Interface edits in a nanobody designed against a DUF5678 protein

The starting design is a nanobody (VHH) that lays its CDR3 along a strand of the target, a DUF5678 domain-containing protein from Reichenbachiellaceae, while its CDR2 meets a helix. All structures and binding outcomes here are computed, not measured.

Target sequence: MGELLDKQHRFYLQHEQKLVEKYKGQFIVIHDEKVAESFGSERDAYIYCVKHFPMGTFLIRKVLAKSSPA

Starting nanobody: EVQLLESGGGEVQPGGSLRLSCAASGFTGSLPAMSWYRQAPGKQREWVSTISPSGNTYYAESVKGRFTISRDNAKNTLYLQMSSLRAEDTAVYYCATSDIGILFGNPGSYDYWGQGTLVTVKP

Co-folded model of the target and the binder:
């Protein structure tokens, strides 16, 4: 039995190439295994999450241009 | 290899203060977001505080106003200044981090953890 990754983290890894193409340089909120919203500011992403979702149900990630080589 | 090493734990009386340190090594480039978690006996790990790469700070409601997170980028060291300590703050304190992109998530989102430092608040 392998250790399970967080669902939102796994979603990001599975779709990373497409997410980088669409959201490069932005902060994305992943909830319920999809991108719920994107922001230009980390603080706005945090405020959005605490207003809309319980702690422990979301992932906030900065989408970096250099996250993974081919 | 990324390694995190906590220090500064110990016994204090209620109302006392401690400063925890987390020395980080093995990073290439900028430091990612770094967080403190704690785990009391028989309980799950609980988020305490996070500092982002840009220096913004975030706190759990239970510690807001009493704990201060900070980071010395020149020394690659994370700090947690704890004041007005209470019995409920007794726990093993861990620092945690992940790849540079993750700002906030569950414990399962963090790749690297320290071994922990024990804080005991005694009557």
């Amino acid at each position: 039995m392998g250790e399970l990754l967080d669902k939102q983290h796994r979603f990001y890894l599975q779709h990373e190439q497409k997410l980088v193409e669409k959201y490069k340089g932005q902060f994305i909120v992943i909830h319920d295994e999809k991108v719920a919203e994107s922001f230009g500011s980390e603080r706005d992403a945090y405020i959005y999450c605490v207003k809309h979702f319980p702690m422990g149900t979301f992932l906030i990630r900065k989408v970096l241009a250099k996250s993974s080589p081919a | 290899e990324v390694q995190l090493l906590e220090s500064g734990g110990g016994e204090v009386q209620p109302g006392g203060s401690l400063r925890l340190s987390c020395a980080a090594s093995g990073f290439t480039g900028s430091l990612p977001a770094m967080s403190w978690y704690r785990q009391a006996p028989g309980k799950q790990r609980e988020w305490v505080s996070t500092i982002s790469p840009s220096g913004n700070t975030y706190y759990a409601e239970s510690v807001k106003g009493r704990f201060t997170i900070s980071r010395d980028n020149a020394k690659n060291t994370l700090y947690l200044q704890m004041s007005s300590l209470r019995a409920e703050d007794t726990a093993v304190y861990y620092c945690a981090t992940s790849d540079i992109g993750i700002l906030f998530g569950n414990p399962g989102s963090y790749d690297y953890w320290g071994q922990g430092t024990l804080v005991t608040v005694k009557p």

Numbering is sequential along each chain and follows no antibody scheme. In CDR3, the backbone of G101 hydrogen-bonds to that of target K62, and L103 and F104 pair likewise with target I60. Binder N106 reaches target D6 and G56. In CDR2, S52, S54, N56 and Y58 hydrogen-bond to target E42, while framework W47 rests on target M55. Each mutant is compared with the reference, the best design so far.

For I100P with I102L, the predicted verdict is a large gain. Binder I100 lay against target L64, which proline only grazes, whereas L102 settles onto target L59, which isoleucine merely brushed. Proline may stiffen the loop, and leucine, branching farther from the backbone, may fit the strand better, but their contributions cannot be separated here. Both edits are carried forward in the new reference.

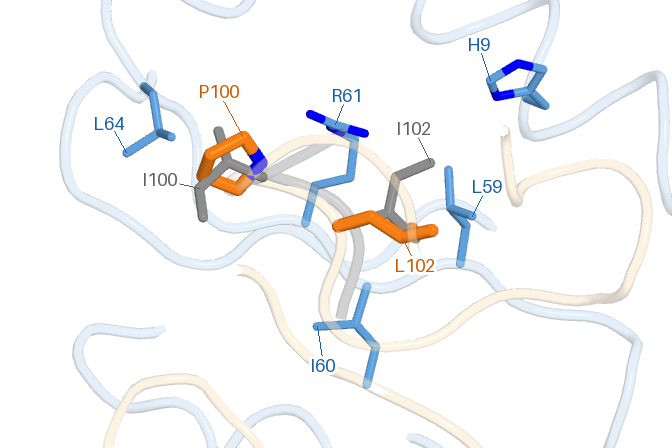
I100P and I102L beside target H9, L59, I60, R61 and L64, with old side chains gray, new ones orange and target residues blue. Only one of the repeated predictions is pictured each time, with dashes for its possible hydrogen bonds; the description keeps to bonds found in a majority of the models.

Against the reference, the G105E mutant ranks far lower for predicted binding. Glycine lightly touches target F58 and L59, and with glutamate the nanobody cannot be placed reliably. There is probably too little room here for a side chain.

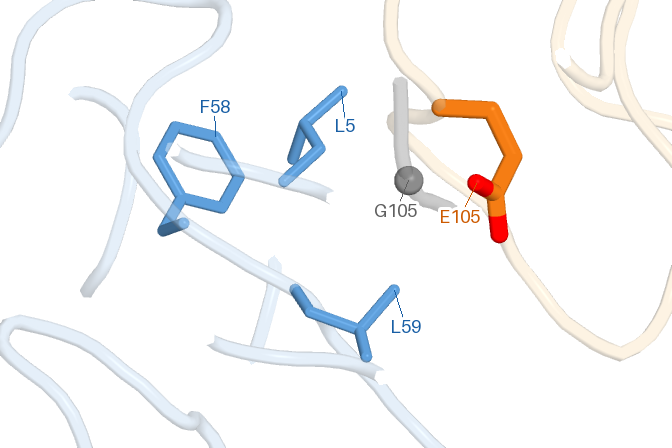
G105E beside target L5, F58 and L59.

For the D99N mutant, predicted affinity declines. Aspartate forms a salt bridge with target R61, while the similarly sized but neutral asparagine holds no lasting contact. A new hydrogen bond from the binder's P100 backbone to that arginine apparently does not repay the lost charge pairing.

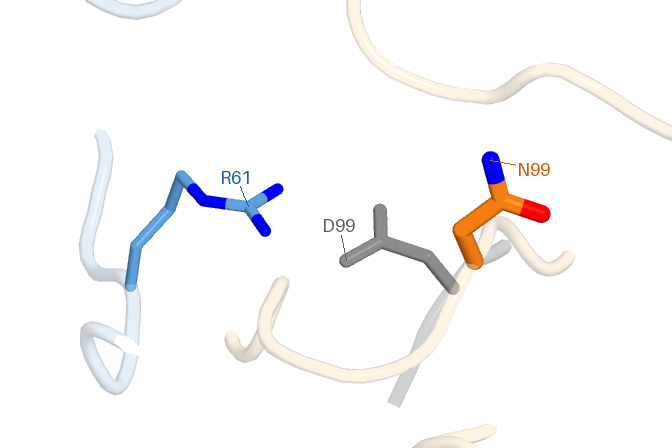
D99N beside target R61.

The computed verdict on N106L is a loss. Asparagine hydrogen-bonds to the backbone of target G56; leucine can only lean against target D6 and G56. Although binder S109 gains contact with target H9, these loops seem to prefer a hydrogen-bond donor at binder position 106.

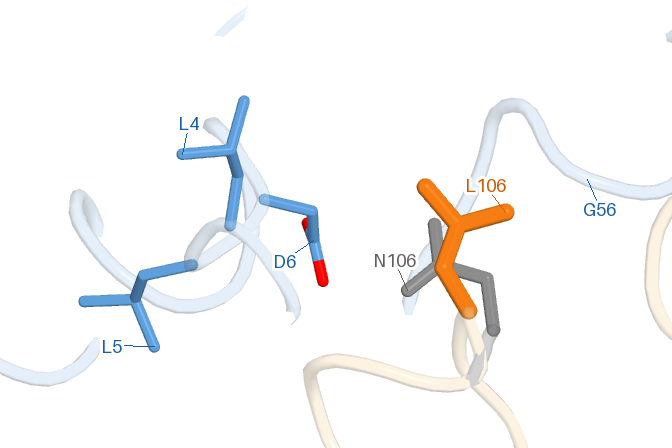
N106L among target L4, L5, D6 and G56.

Compared with the reference, the mutant combining N56R and N106D ranks lower for predicted binding. Binder R56 still touches target E42 but loses the hydrogen bond and sits near the positive target R43. Binder D106 trades the backbone bond at target G56 for one at target D6 and touches target L5, bringing the two aspartates close. Either like-charge pairing could be responsible.

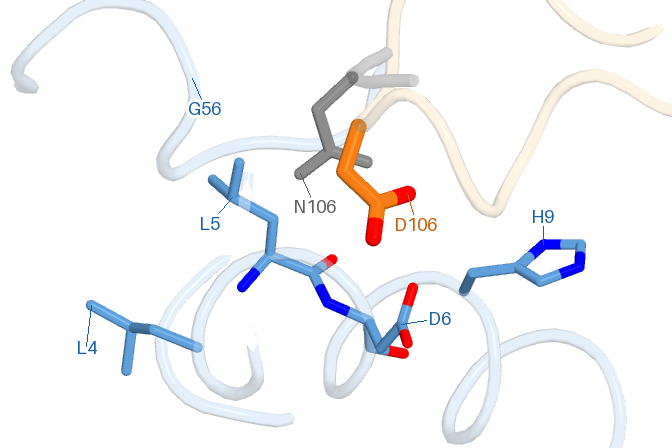
N106D among target L4, L5, D6, H9 and G56.

For the L102A mutant, predicted affinity falls sharply. Leucine rests on target L59, and with alanine no dependable binding arrangement emerges. A methyl group is probably too short to maintain this hydrophobic contact.

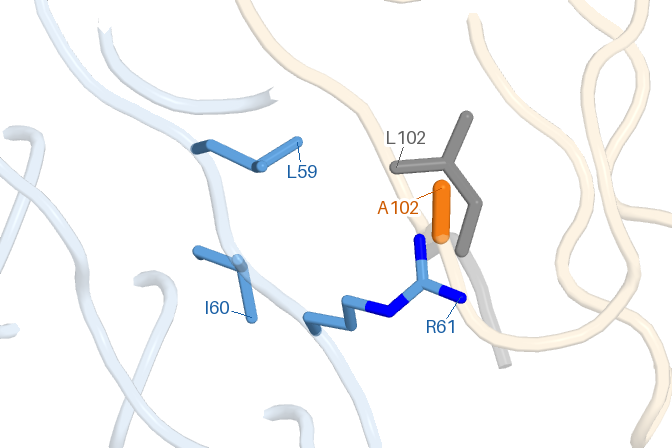
L102A beside target L59, I60 and R61.

The L102Y edit registers as a large predicted loss. Tyrosine keeps the contact with target L59, while binder L103 and S109 gain contacts with target F27 and H9, respectively. These contacts do not explain the result, though a flat ring may suit the site less well than leucine.

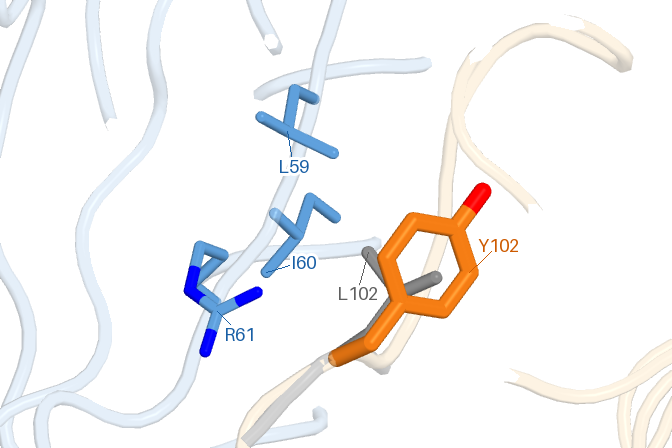
L102Y beside target L59, I60 and R61.

Set against the reference, the F104K mutant ranks far lower for modelled binding. F104 lies against target I60 and pairs with its backbone, whereas the lysine mutant has no well-defined placement. Lysine could make the same backbone bond, so the likelier problem is a flexible, charged side chain on a hydrophobic surface.

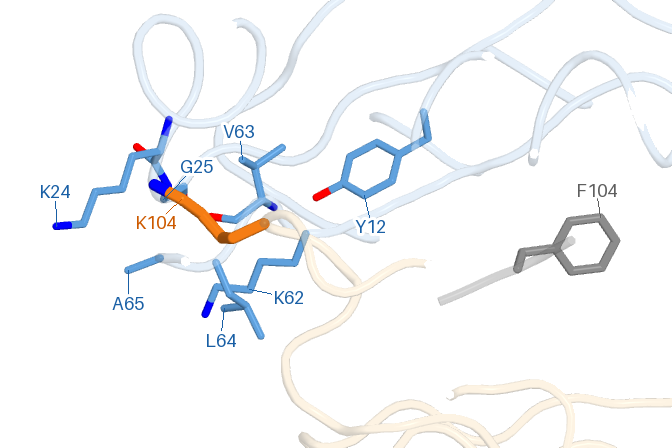
F104K laid onto the reference pose, with target Y12, K24, G25, K62, V63, L64 and A65.

With G105T, expected affinity drops steeply. In place of glycine's light contact with target F58 and L59, threonine meets target L5, and binder N106 loses its bond to the target G56 backbone. Even a small side chain appears to displace this stretch of CDR3.

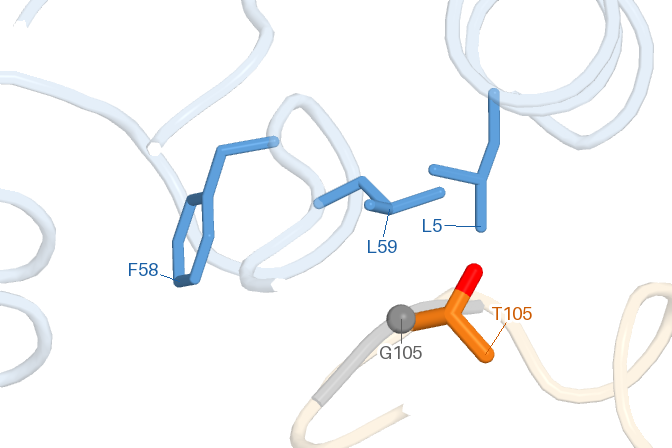
G105T beside target L5, F58 and L59.

For L102I with G108D, the computed verdict is a large loss. Isoleucine keeps target L59 and adds target H9, while binder L103 gains target F27. Binder position 108, which skimmed target L5 and H9, now presses an aspartate against target D6. Isoleucine's branching or repulsion between the acids could be costly, but neither edit is isolated.

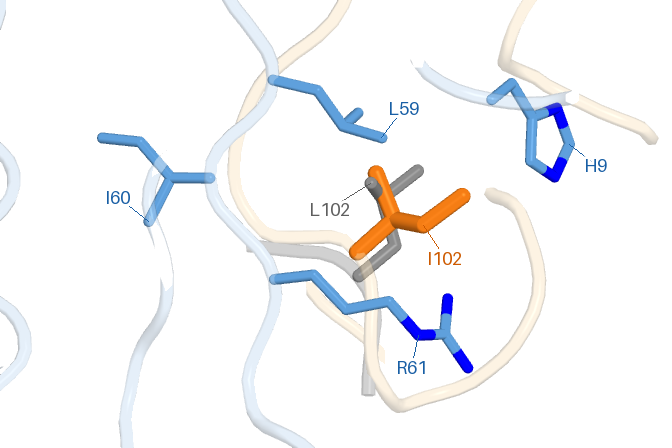
L102I beside target H9, L59, I60 and R61.

Benchmarked against the reference, the mutant pairing L103I with G108D ranks about equally for predicted binding, and is not carried forward. I103 keeps leucine's contacts with target E42 and I60, including the backbone bond, and adds target F27, R61 and K62. Binder D108 only grazes target D6, and binder N106 loses its bond to target G56. Gains and losses may cancel, or G108D may be mild, which would implicate L102I in the preceding mutant.

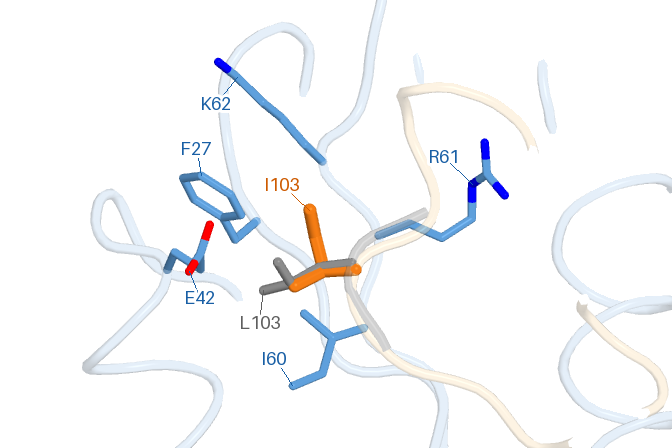
L103I among target F27, E42, I60, R61 and K62.

For the G105F mutant, predicted affinity declines greatly. The ring lies on target L59, which glycine only brushed, and binder L103 gains target F27. Added contact does not account for a loss; the loop may depend on glycine's small size or backbone freedom.

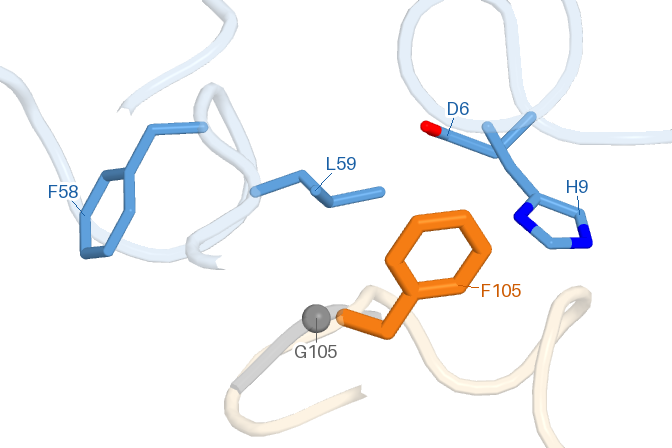
G105F among target D6, H9, F58 and L59.

Together, D99E and F104P give a large predicted loss. The reference has a salt bridge to target R61 and backbone pairing with target I60 at these positions, but the mutant cannot be positioned with confidence. Glutamate keeps the charge while proline lacks a backbone amide hydrogen, making proline the likelier, though unproven, cause.

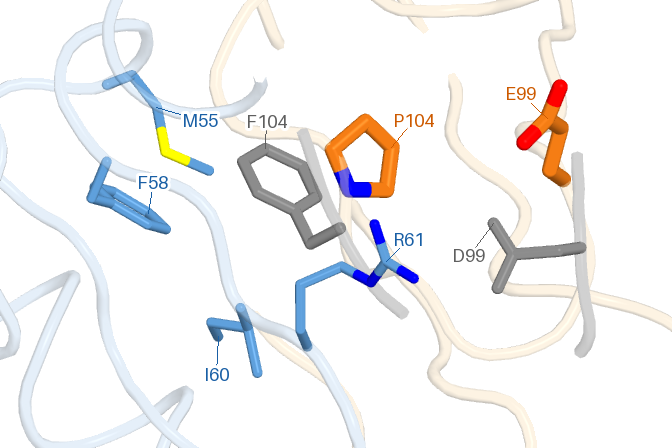
D99E and F104P beside target M55, F58, I60 and R61.

Relative to the reference, the L103Y mutant ranks higher for predicted binding. Tyrosine preserves the backbone bond to target I60 and the packing against target E42 and I60, and extends to target F27 and K62. Binder S109 also gains target H9. The I103 mutant reached these strand residues without a net gain, albeit alongside G108D, so the benefit may lie in how an aromatic ring fits against phenylalanine and the aliphatic stem of lysine. L103Y joins I100P and I102L in the reference.

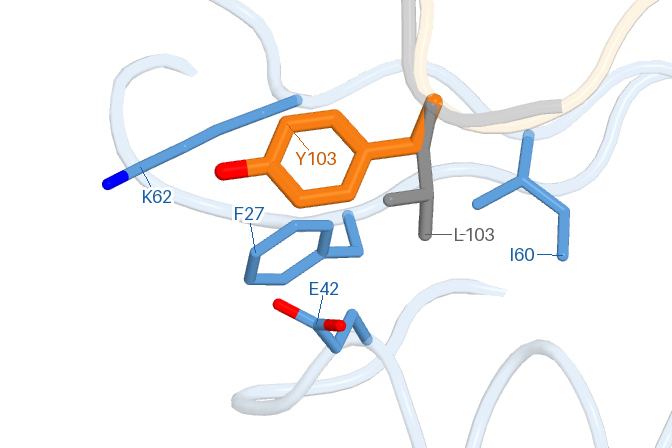
L103Y among target F27, E42, I60 and K62.

For the S98Y mutant, modelled affinity falls far below that of the new reference. Neither side chain makes a persistent target contact. Binder F104 gains target M55 and F58, while binder L102 loses target R61. The contacts offer no direct explanation, although the bulky ring may reshape CDR3 from its base.

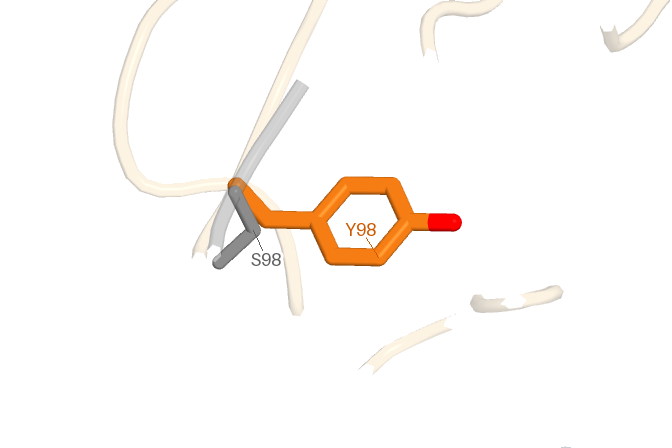
S98Y, with no target residue near enough to be drawn.

The predicted verdict on G108V is a large loss. In this reference, G108 forms a backbone hydrogen bond with the backbone of target D6. Valine replaces it with packing against target L5 and D6, and binder S109 leaves target H9. The branched side chain probably hinders the close approach of the two backbones.

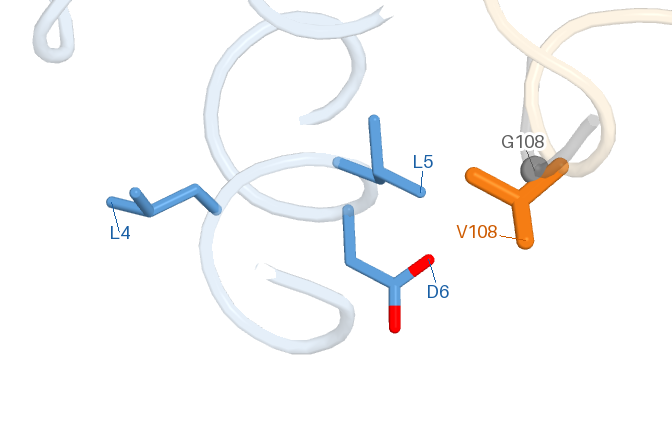
G108V beside target L4, L5 and D6.

Against the reference, the F104P mutant ranks far lower for computed binding. Phenylalanine contacts target Y46 and I60 and pairs with the latter's backbone; proline leaves no reliable pose. It thus disrupts the model even without D99E, plausibly by removing both the aromatic ring and the backbone donor.

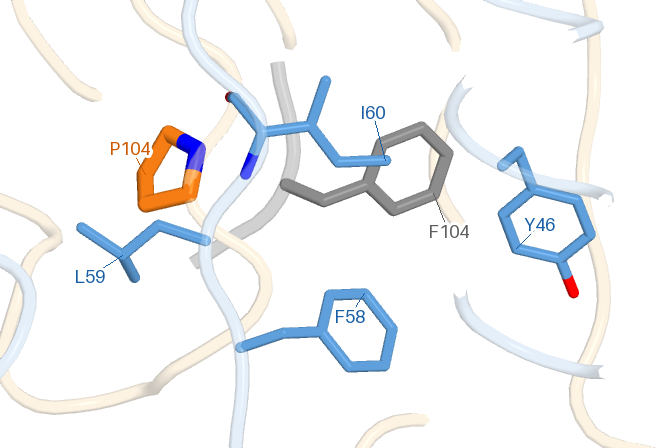
F104P laid onto the reference pose, with target Y46, F58, L59 and I60.

For the G105R mutant, predicted affinity drops sharply. Glycine just reaches target L59, and arginine yields no convincing complex. Since acidic, polar, aromatic and basic replacements all fare badly, the constraint appears to be space or backbone geometry.

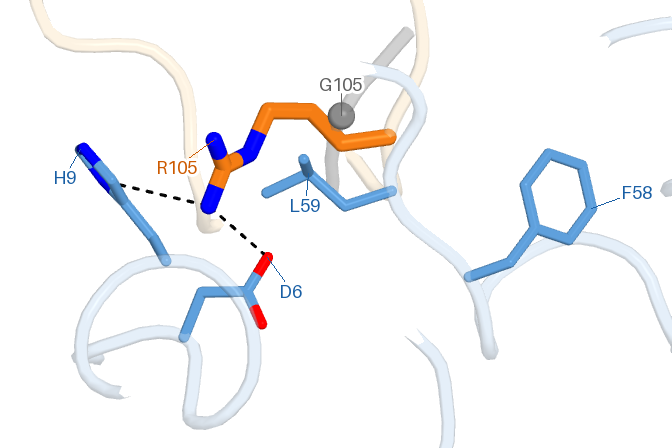
G105R among target D6, H9, F58 and L59.

The best design overall carries I100P, I102L and L103Y. It ranks far above the starting nanobody for predicted binding, and its interface is modelled with confidence.

Final nanobody: EVQLLESGGGEVQPGGSLRLSCAASGFTGSLPAMSWYRQAPGKQREWVSTISPSGNTYYAESVKGRFTISRDNAKNTLYLQMSSLRAEDTAVYYCATSDPGLYFGNPGSYDYWGQGTLVTVKP

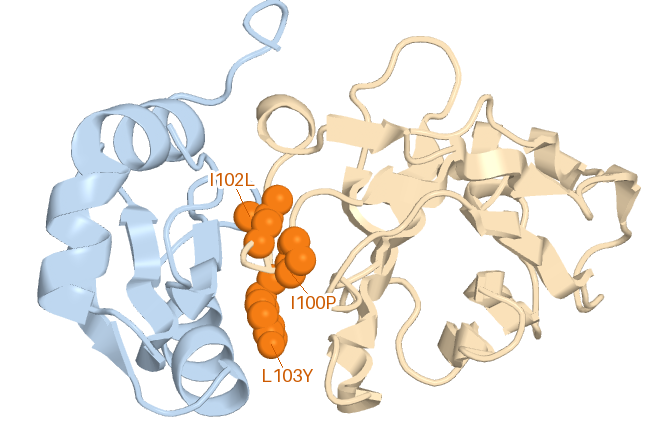
The final complex, with the target pale blue, the binder pale orange and side chains that differ from the start as orange spheres.

The predictions favor a binder whose CDR3 backbone pairs with the target strand at I60 and K62. Along that stretch, they favor leucine at binder position 102 against target L59 and R61, tyrosine at 103 against target F27, E42, I60 and K62, and phenylalanine at 104 against target Y46 and I60. Proline at binder position 100 accompanies the largest gain, though its own share is unknown. Around this core, the preferred contacts are polar: binder D99 pairs with target R61, binder N106 bonds to target D6 and the backbone of target G56 and F58, and the hydroxyl and amide groups of CDR2 surround target E42.

The models also favor keeping glycine at binder position 105 and, less conclusively, at 108. They disfavor bulk at binder position 98, loss of charge at 99, alanine or tyrosine at 102, and lysine or proline at 104. Like charges near target D6 or R43 are probably best avoided too, although that evidence comes only from combined edits.